Client: What chemical problem does this site on the DUF433 domain-containing protein pose?

Consultant: Hydrophobic helical surface lies among acidic and basic side chains, beside a loop with exposed backbone. A binder has to cover the greasy part without stranding polar groups or crowding like charges.

Client: The target sequence is: MKKYIISDPNILGGTPIIAGTRIPAKRILYLFRDGYTIEAIHEDYPQLSVEVIDKVIDEIIQNLEACRA

The starting 92-residue minibinder is: QSLMELFRNLVRIFYIQKLLAKMEGKDIGKEALFNPGPAFEQMEAIEKKLKSEKLKKKVRKVIDEARKEKKGTAENFEKAIEKVKKIVKEAQ

Backbone model:
Amino acid sequence: MKKYIISDPNILGGTPIIAGTRIPAKRILYLFRDGYTIEAIHEDYPQLSVEVIDKVIDEIIQNLEACRA
Amino acid sequence: QSLMELFRNLVRIFYIQKLLAKMEGKDIGKEALFNPGPAFEQMEAIEKKLKSEKLKKKVRKVIDEARKEKKGTAENFEKAIEKVKKIVKEAQ
Repeated sequence: MKKYIISDPNILGGTPIIAGTRIPAKRILYLFRDGYTIEAIHEDYPQLSVEVIDKVIDEIIQNLEACRA
Repeated sequence: QSLMELFRNLVRIFYIQKLLAKMEGKDIGKEALFNPGPAFEQMEAIEKKLKSEKLKKKVRKVIDEARKEKKGTAENFEKAIEKVKKIVKEAQ
């Protein structure tokens, strides 16, 4: 079971980031909210594959569902 | 892009907008900030993908009613999405 979003206190003060990067998870949220396709996000962040971006979006949604319970 | 993929993205766009609007709305004490454009585009893509003229008209009515609401609140769009969900399941 893989986790794509992590918090490391040594990186951005513990801000949730995408594992192996310094990209805040909120950045992906804002882009997707504004209608960016996964492919367009990949163009802006080439280090994130389309598959990773899709999984990050799903993990964000799963975390939301857990918090609302 | 299949009908189910289009609906999955509609739900994901809406859910993410709800989260961000809840976080931002708490900061400034006003109604949830919601950009309806991407959600409407996904609903129109669903309308175009449907083969049944009856179901296309149902989706179009959902879209038109949602556009007429003066407030683009998350609650208003959630109701619209539930209506689209039923239409998509009927098309299966």

Consultant: All structures and changes in binding here are computed, and no measurement confirms them. Each round edits the binder's parent sequence, meaning the best design so far.

Client: Is it true that Arg8Met + Gln17Leu + Glu24Ala would leave binding unaffected?

Consultant: No, predicted binding drops. On the binder's first helix, Arg8 forms salt bridges with target Asp54 and Asp58, and Gln17 hydrogen-bonds to the backbone of target Arg33. The variant has no reliable pose, but nonpolar side chains can supply neither interaction.

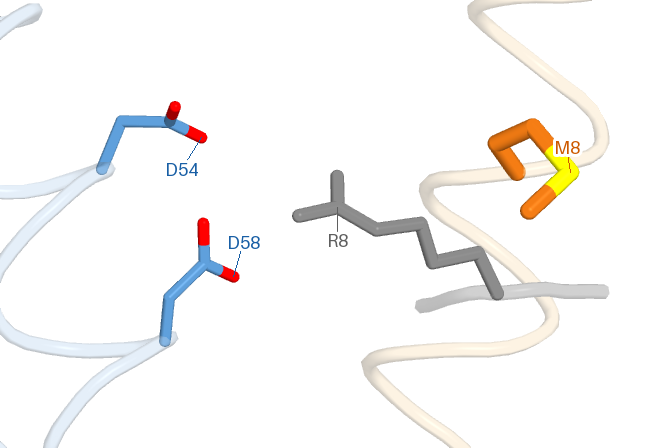
Arg8Met beside target Asp54 and Asp58, with the old side chain gray, the new one orange and target residues blue. Each close-up shows one of several predicted models, with close polar atoms joined by dashes; some don't hold up in repeat predictions, and the text doesn't count them.

Client: Does Arg12Lys + Leu19Ile + Glu24Trp leave binding intact?

Consultant: No, it impairs predicted binding. Binder Arg12 lies against target Phe32, Ile57 and Ile61 while pairing with both aspartates, and binder Leu19 meets target Leu64. The variant cannot be placed with confidence, so the cause stays open.

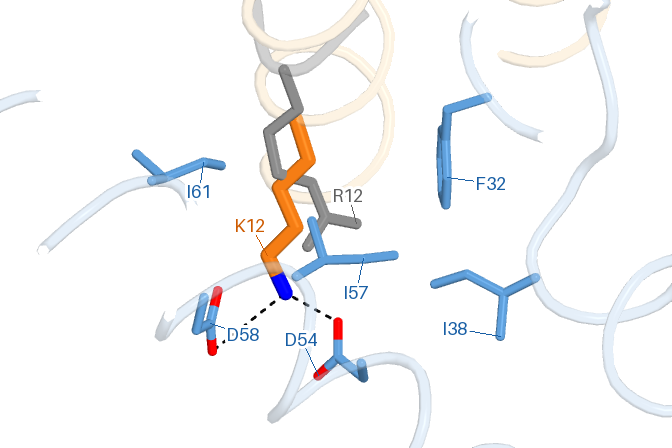
Arg12Lys near target Phe32, Asp54 and Asp58.

Client: Would Arg12Lys + Glu24Ala + Asn76Glu bind better or worse than the parent sequence?

Consultant: Worse, by prediction, with an uncertain pose. Binder Glu24 and Asn76 have no steady target contact, so suspicion falls on position 12. Lysine keeps the charge but lacks arginine's broad, flat hydrogen-bonding group.

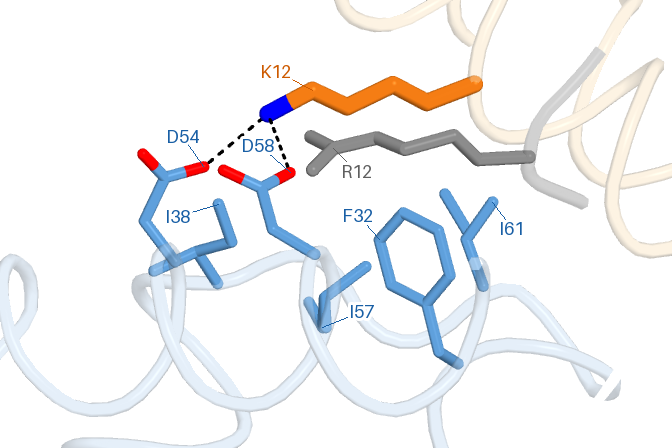
Arg12Lys among target Asp54, Ile57, Asp58 and Ile61.

Client: Is Arg8Gln positive, negative or null for affinity?

Consultant: Negative, the prediction says. No dependable pose emerges, but this lone edit suggests that a neutral amide cannot replace the salt bridges to target Asp54 and Asp58.

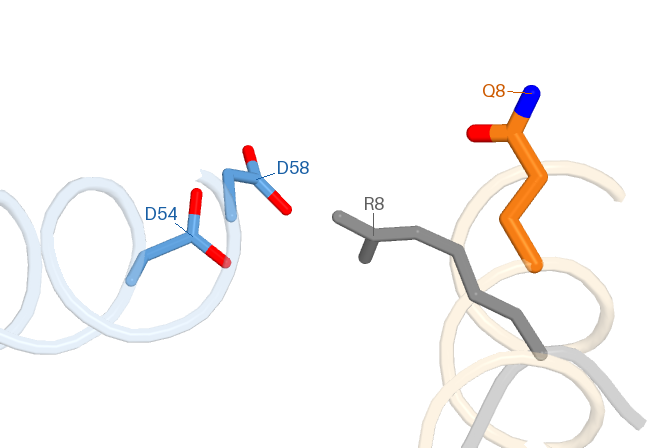
Arg8Gln beside target Asp54 and Asp58.

Client: Is Lys18Asn + Glu24Leu + Pro38Glu a stronger binder?

Consultant: No, it is predicted to be weaker. Of these binder residues, only Pro38, on the second helix, steadily touches the target, at Asp34 and Gly35. Glutamate might repel that aspartate, though the new geometry is unresolved.

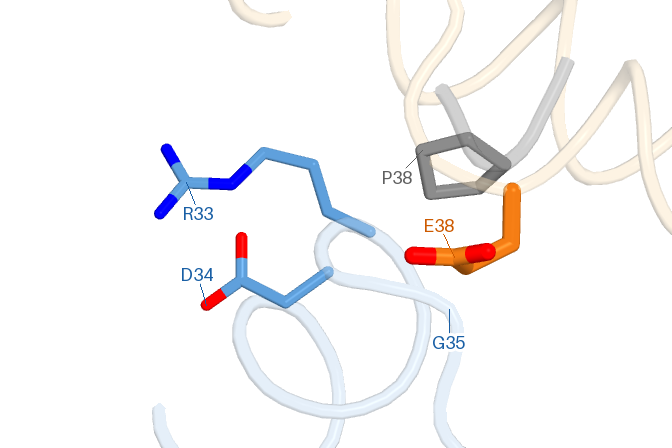
Pro38Glu near target Arg33, Asp34 and Gly35.

Client: Does Arg12Lys + Ile16Met + Glu24Tyr improve complementarity?

Consultant: No, modelled binding worsens. Besides altering binder Arg12, this round replaces Ile16, which nestles against target Leu29, Phe32 and Arg33. Flexible methionine may fit less snugly, but there is no trustworthy pose to check.

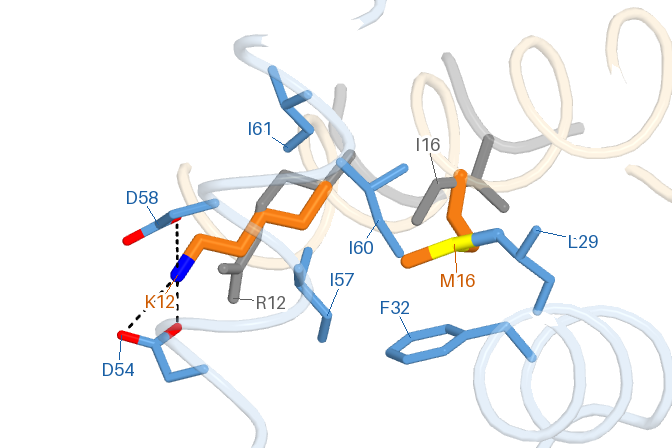
Arg12Lys + Ile16Met near target Leu29, Phe32, Asp54 and Asp58.

Client: Would Arg8Glu + Ile16Arg + Leu19Met leave binding unaffected?

Consultant: No, binding is expected to drop. Placement is uncertain, but the old arrangement would put an acid beside target Asp54 and Asp58, and a positive charge against target Leu29, Phe32 and Arg33. Both look unfavorable.

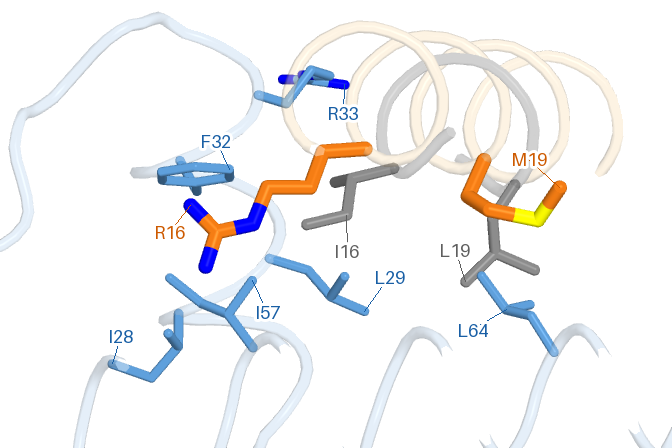
Ile16Arg + Leu19Met laid onto the earlier design's pose, near target Leu29, Phe32 and Leu64.

Client: Does Ile13Leu leave binding intact?

Consultant: Yes, and predicted binding improves, making this the parent sequence. Isoleucine on the first helix touches target Phe32, while leucine also reaches target Arg33, perhaps because it branches farther from the backbone. Nearby, binder Leu20 trades target Tyr30 for Leu64, and binder Ile16 loses target Arg33.

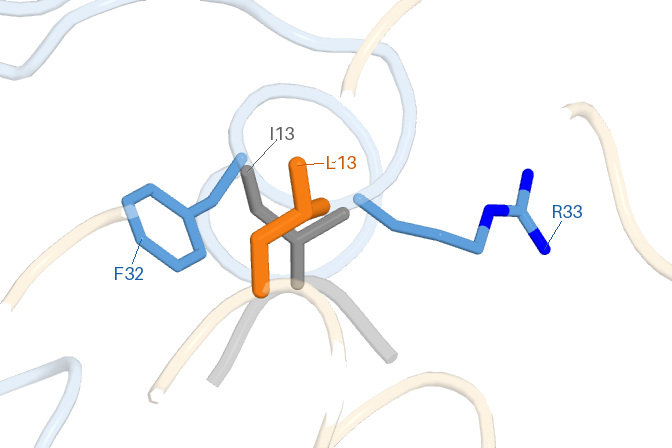
Ile13Leu beside target Phe32 and Arg33.

Client: Would Asn9Leu + Arg12Ile + Tyr15Phe bind better or worse?

Consultant: Far worse, as computed, and without a settled pose. Binder Asn9 originally touches target Phe32. Isoleucine cannot make Arg12's salt bridges, and phenylalanine lacks the hydroxyl for Tyr15's hydrogen bond to target Glu65. Extra hydrophobicity apparently does not compensate.

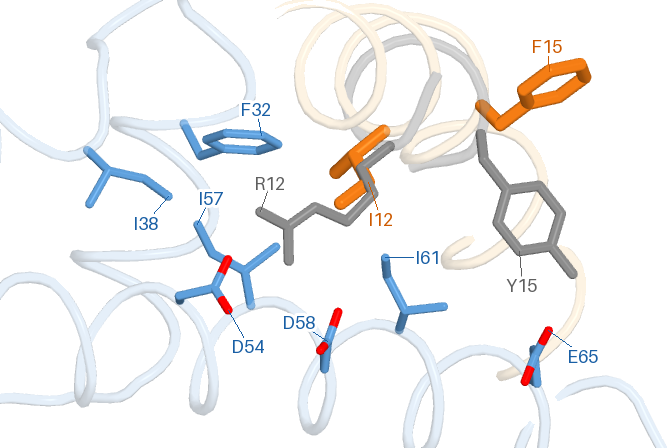
Arg12Ile + Tyr15Phe laid onto the earlier design's pose, near target Asp54, Asp58 and Glu65.

Client: How would you rate Arg8His + Tyr15Ile + Pro38Tyr for affinity?

Consultant: Negative, by prediction. Binder His8 loses the salt bridges and only grazes target Asp58, while Ile15 scarcely reaches target Ile61 and Glu65. Binder Tyr38 keeps proline's contacts, so the first-helix losses are the likelier cause.

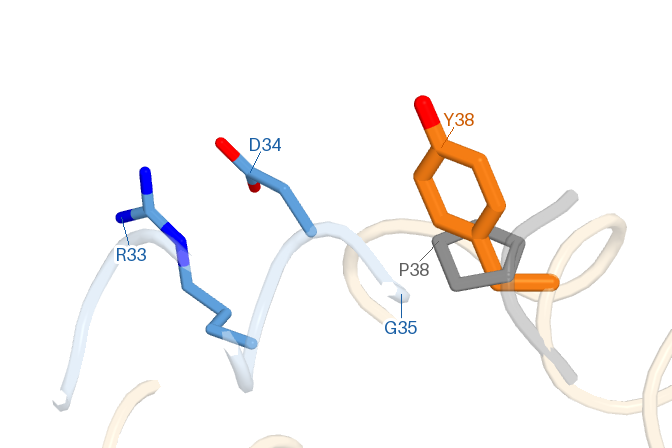
Pro38Tyr beside target Asp34 and Gly35.

Client: Is Leu19Val + Met23Ala + Pro38Glu a stronger binder?

Consultant: No, far weaker in the prediction. Binder Leu19 and Met23 together cover target Leu64, Glu65 and Arg68. Shorter side chains may expose that patch, and glutamate may repel target Asp34, although the pose is undetermined.

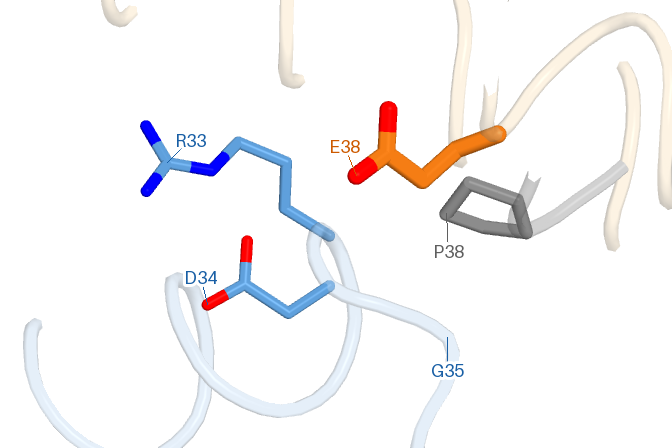
Pro38Glu near target Arg33, Asp34 and Gly35.

Client: Does Leu19Phe + Leu20Phe + Glu41His improve the fit?

Consultant: No, computed binding worsens. Both binder leucines rest on target Leu64, whereas Glu41 only brushes target Gly35. The rings may be too bulky, a guess in the absence of a reliable pose.

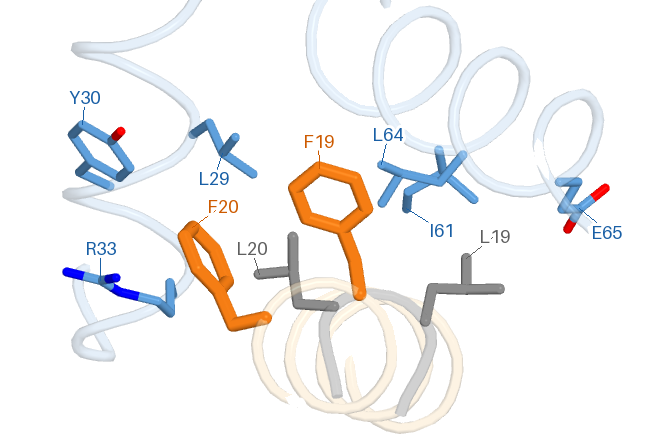
Leu19Phe + Leu20Phe near target Arg33, Leu64 and Glu65.

Client: Is it true that Arg12Glu + Leu20Met + Glu41Ser would leave binding unaffected?

Consultant: No, predicted binding falls steeply. The variant finds no clear placement, plausibly because an acid now replaces the arginine that pairs with target Asp54 and Asp58.

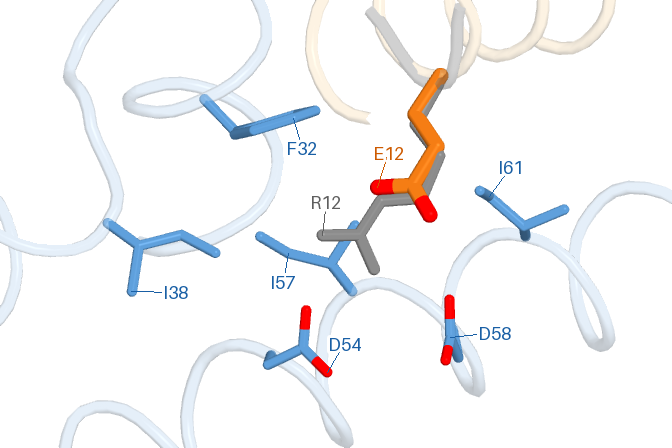
Arg12Glu laid onto the earlier design's pose, near target Phe32, Asp54 and Asp58.

Client: Does Met23Leu + Gly37Leu + Glu41Arg leave binding intact?

Consultant: Yes, and predicted binding improves greatly, so all three enter the parent sequence. Binder Leu23 meets target Cys67 and Arg68, where methionine meets Leu64 and Arg68. Binder Arg41 now hydrogen-bonds to the backbone of target Asp34, and unedited Gln42 to that of target Gly35 and Tyr36. Binder Leu37 makes no steady contact but may stabilize the second helix. The credit cannot be divided.

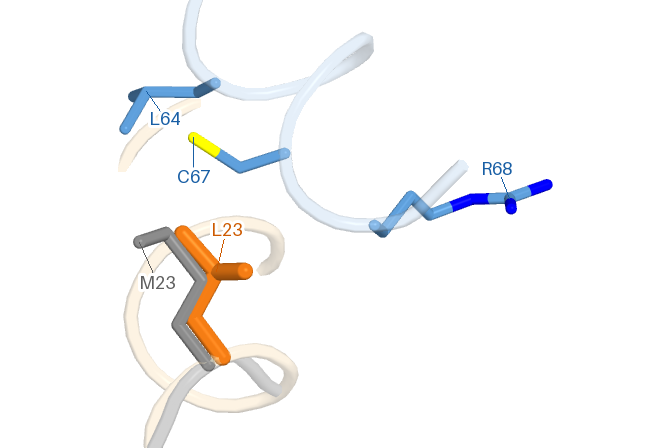
Met23Leu near target Leu64, Cys67 and Arg68.

Client: Would Leu20Lys bind better or worse?

Consultant: Far worse, by prediction. Leucine sits against target Arg33 and Leu64, whereas lysine brings a positive charge close to that arginine. Repulsion and lost packing probably both contribute.

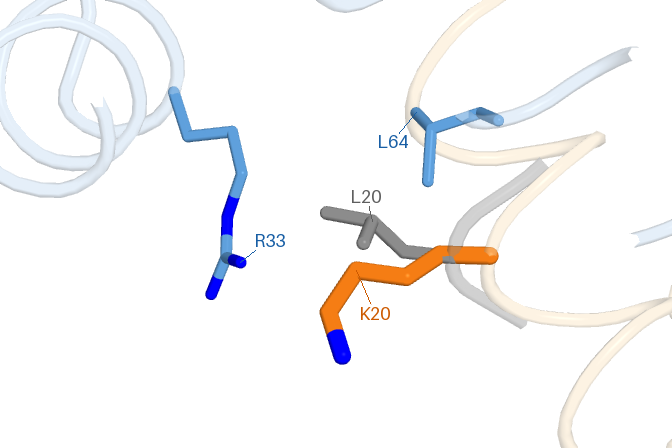
Leu20Lys beside target Arg33 and Leu64.

Client: Rate Arg12Trp + Leu19Asp + Leu23Val for affinity.

Consultant: Strongly negative, as modelled. Binder Trp12 covers the same target residues as arginine but forms no salt bridges. Asp19 puts a like charge near target Glu65, and Val23 loses target Cys67 and Arg68.

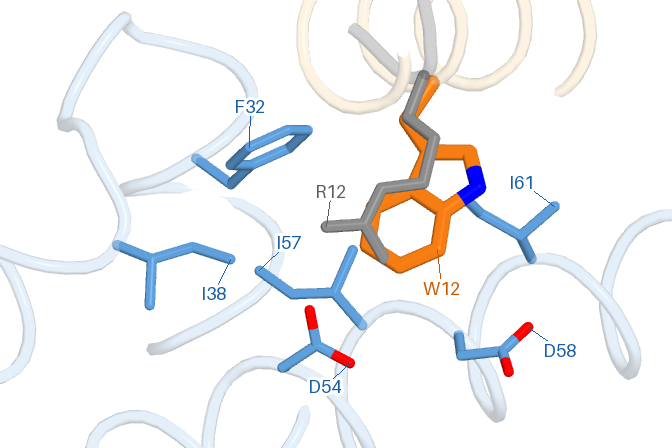
Arg12Trp among target Phe32, Asp54, Asp58 and Ile61.

Client: Is Glu31Asp + Gln42Asn + Lys48Ser a stronger binder?

Consultant: No, it is predicted to be far weaker. Binder positions 31 and 48 have no steady contact before or after. Asn42, one carbon shorter than glutamine, loses the backbone hydrogen bonds to target Gly35 and Tyr36, suggesting that reach matters.

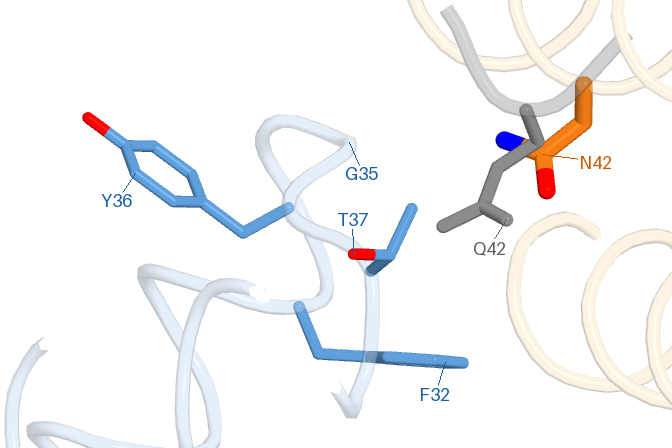
Gln42Asn beside target Gly35 and Tyr36.

Client: Does Leu23Pro + Gln42Asn + Lys57Glu improve complementarity?

Consultant: No, computed binding worsens sharply. Binder Pro23 loses leucine's contacts and may distort its helix, while Asn42 merely skims target Gly35. Binder position 57 has no steady contact either way.

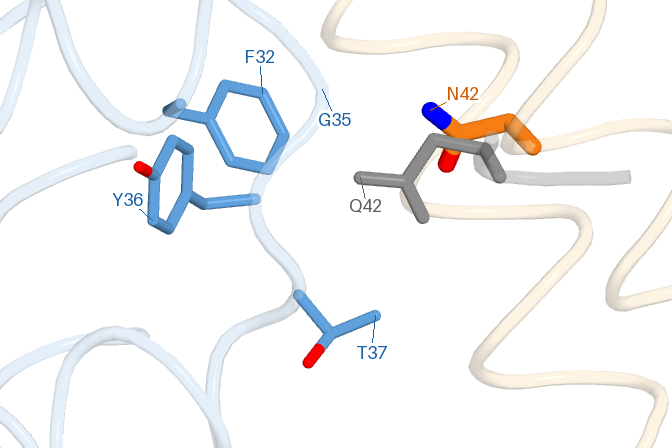
Gln42Asn near target Gly35, Tyr36 and Thr37.

Client: Would Gln1Met + Tyr15Arg + Gln17Leu leave binding unaffected?

Consultant: No, predicted binding rises, and these edits are kept. Binder position 1 moves from target Glu39 to the hydrophobic Ile38 and Val50. Binder Arg15 replaces tyrosine's packing and hydrogen bond with a salt bridge to target Glu65. Either change could help, while position 17 still only brushes target Arg33.

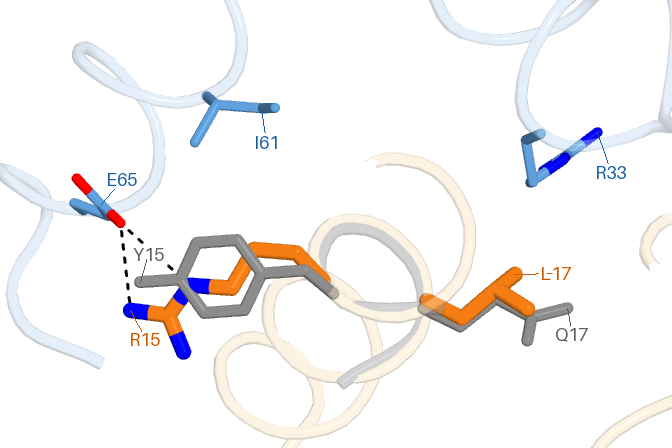
Tyr15Arg + Gln17Leu near target Arg33, Ile61 and Glu65.

Client: Which design is best overall?

Consultant: That one, with a confidently modelled interface and far better predicted binding than the start. It carries Gln1Met + Ile13Leu + Tyr15Arg + Gln17Leu + Met23Leu + Gly37Leu + Glu41Arg.

Its sequence is: MSLMELFRNLVRLFRILKLLAKLEGKDIGKEALFNPLPAFRQMEAIEKKLKSEKLKKKVRKVIDEARKEKKGTAENFEKAIEKVKKIVKEAQ

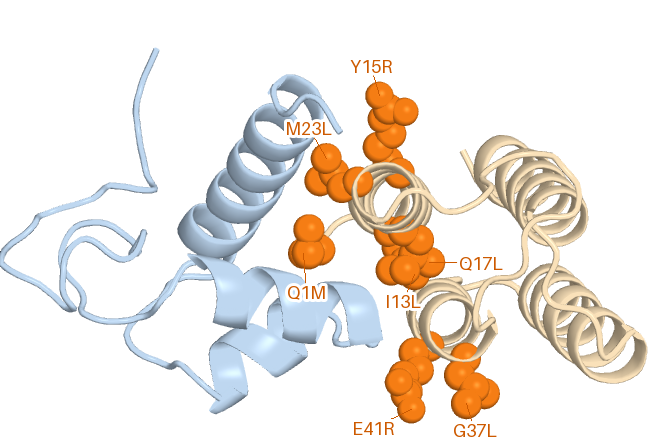
The final complex, with the target pale blue, the binder pale orange and side chains that differ from the start as orange spheres.

Client: What does this target want from a binder?

Consultant: The predictions favor a first helix with arginines at 8 and 12 facing target Asp54 and Asp58, and a partner for target Glu65 at 15, such as arginine. They favor medium aliphatic side chains at binder positions 13, 16, 19, 20 and 23, covering target Leu29, Phe32, Arg33, Ile61, Leu64 and Cys67. On the second helix, they favor Pro38 for packing, with the long, polar Arg41 and Gln42 reaching the target backbone from Asp34 to Tyr36.

They disfavor replacing Arg8 or Arg12, bringing like charges together, putting charge on the hydrophobic patch, and shortening side chains at 19, 23 or 42. Only positions 8, 13 and 20 are tested by lone edits, so the other preferences are inferred from combinations and their contacts.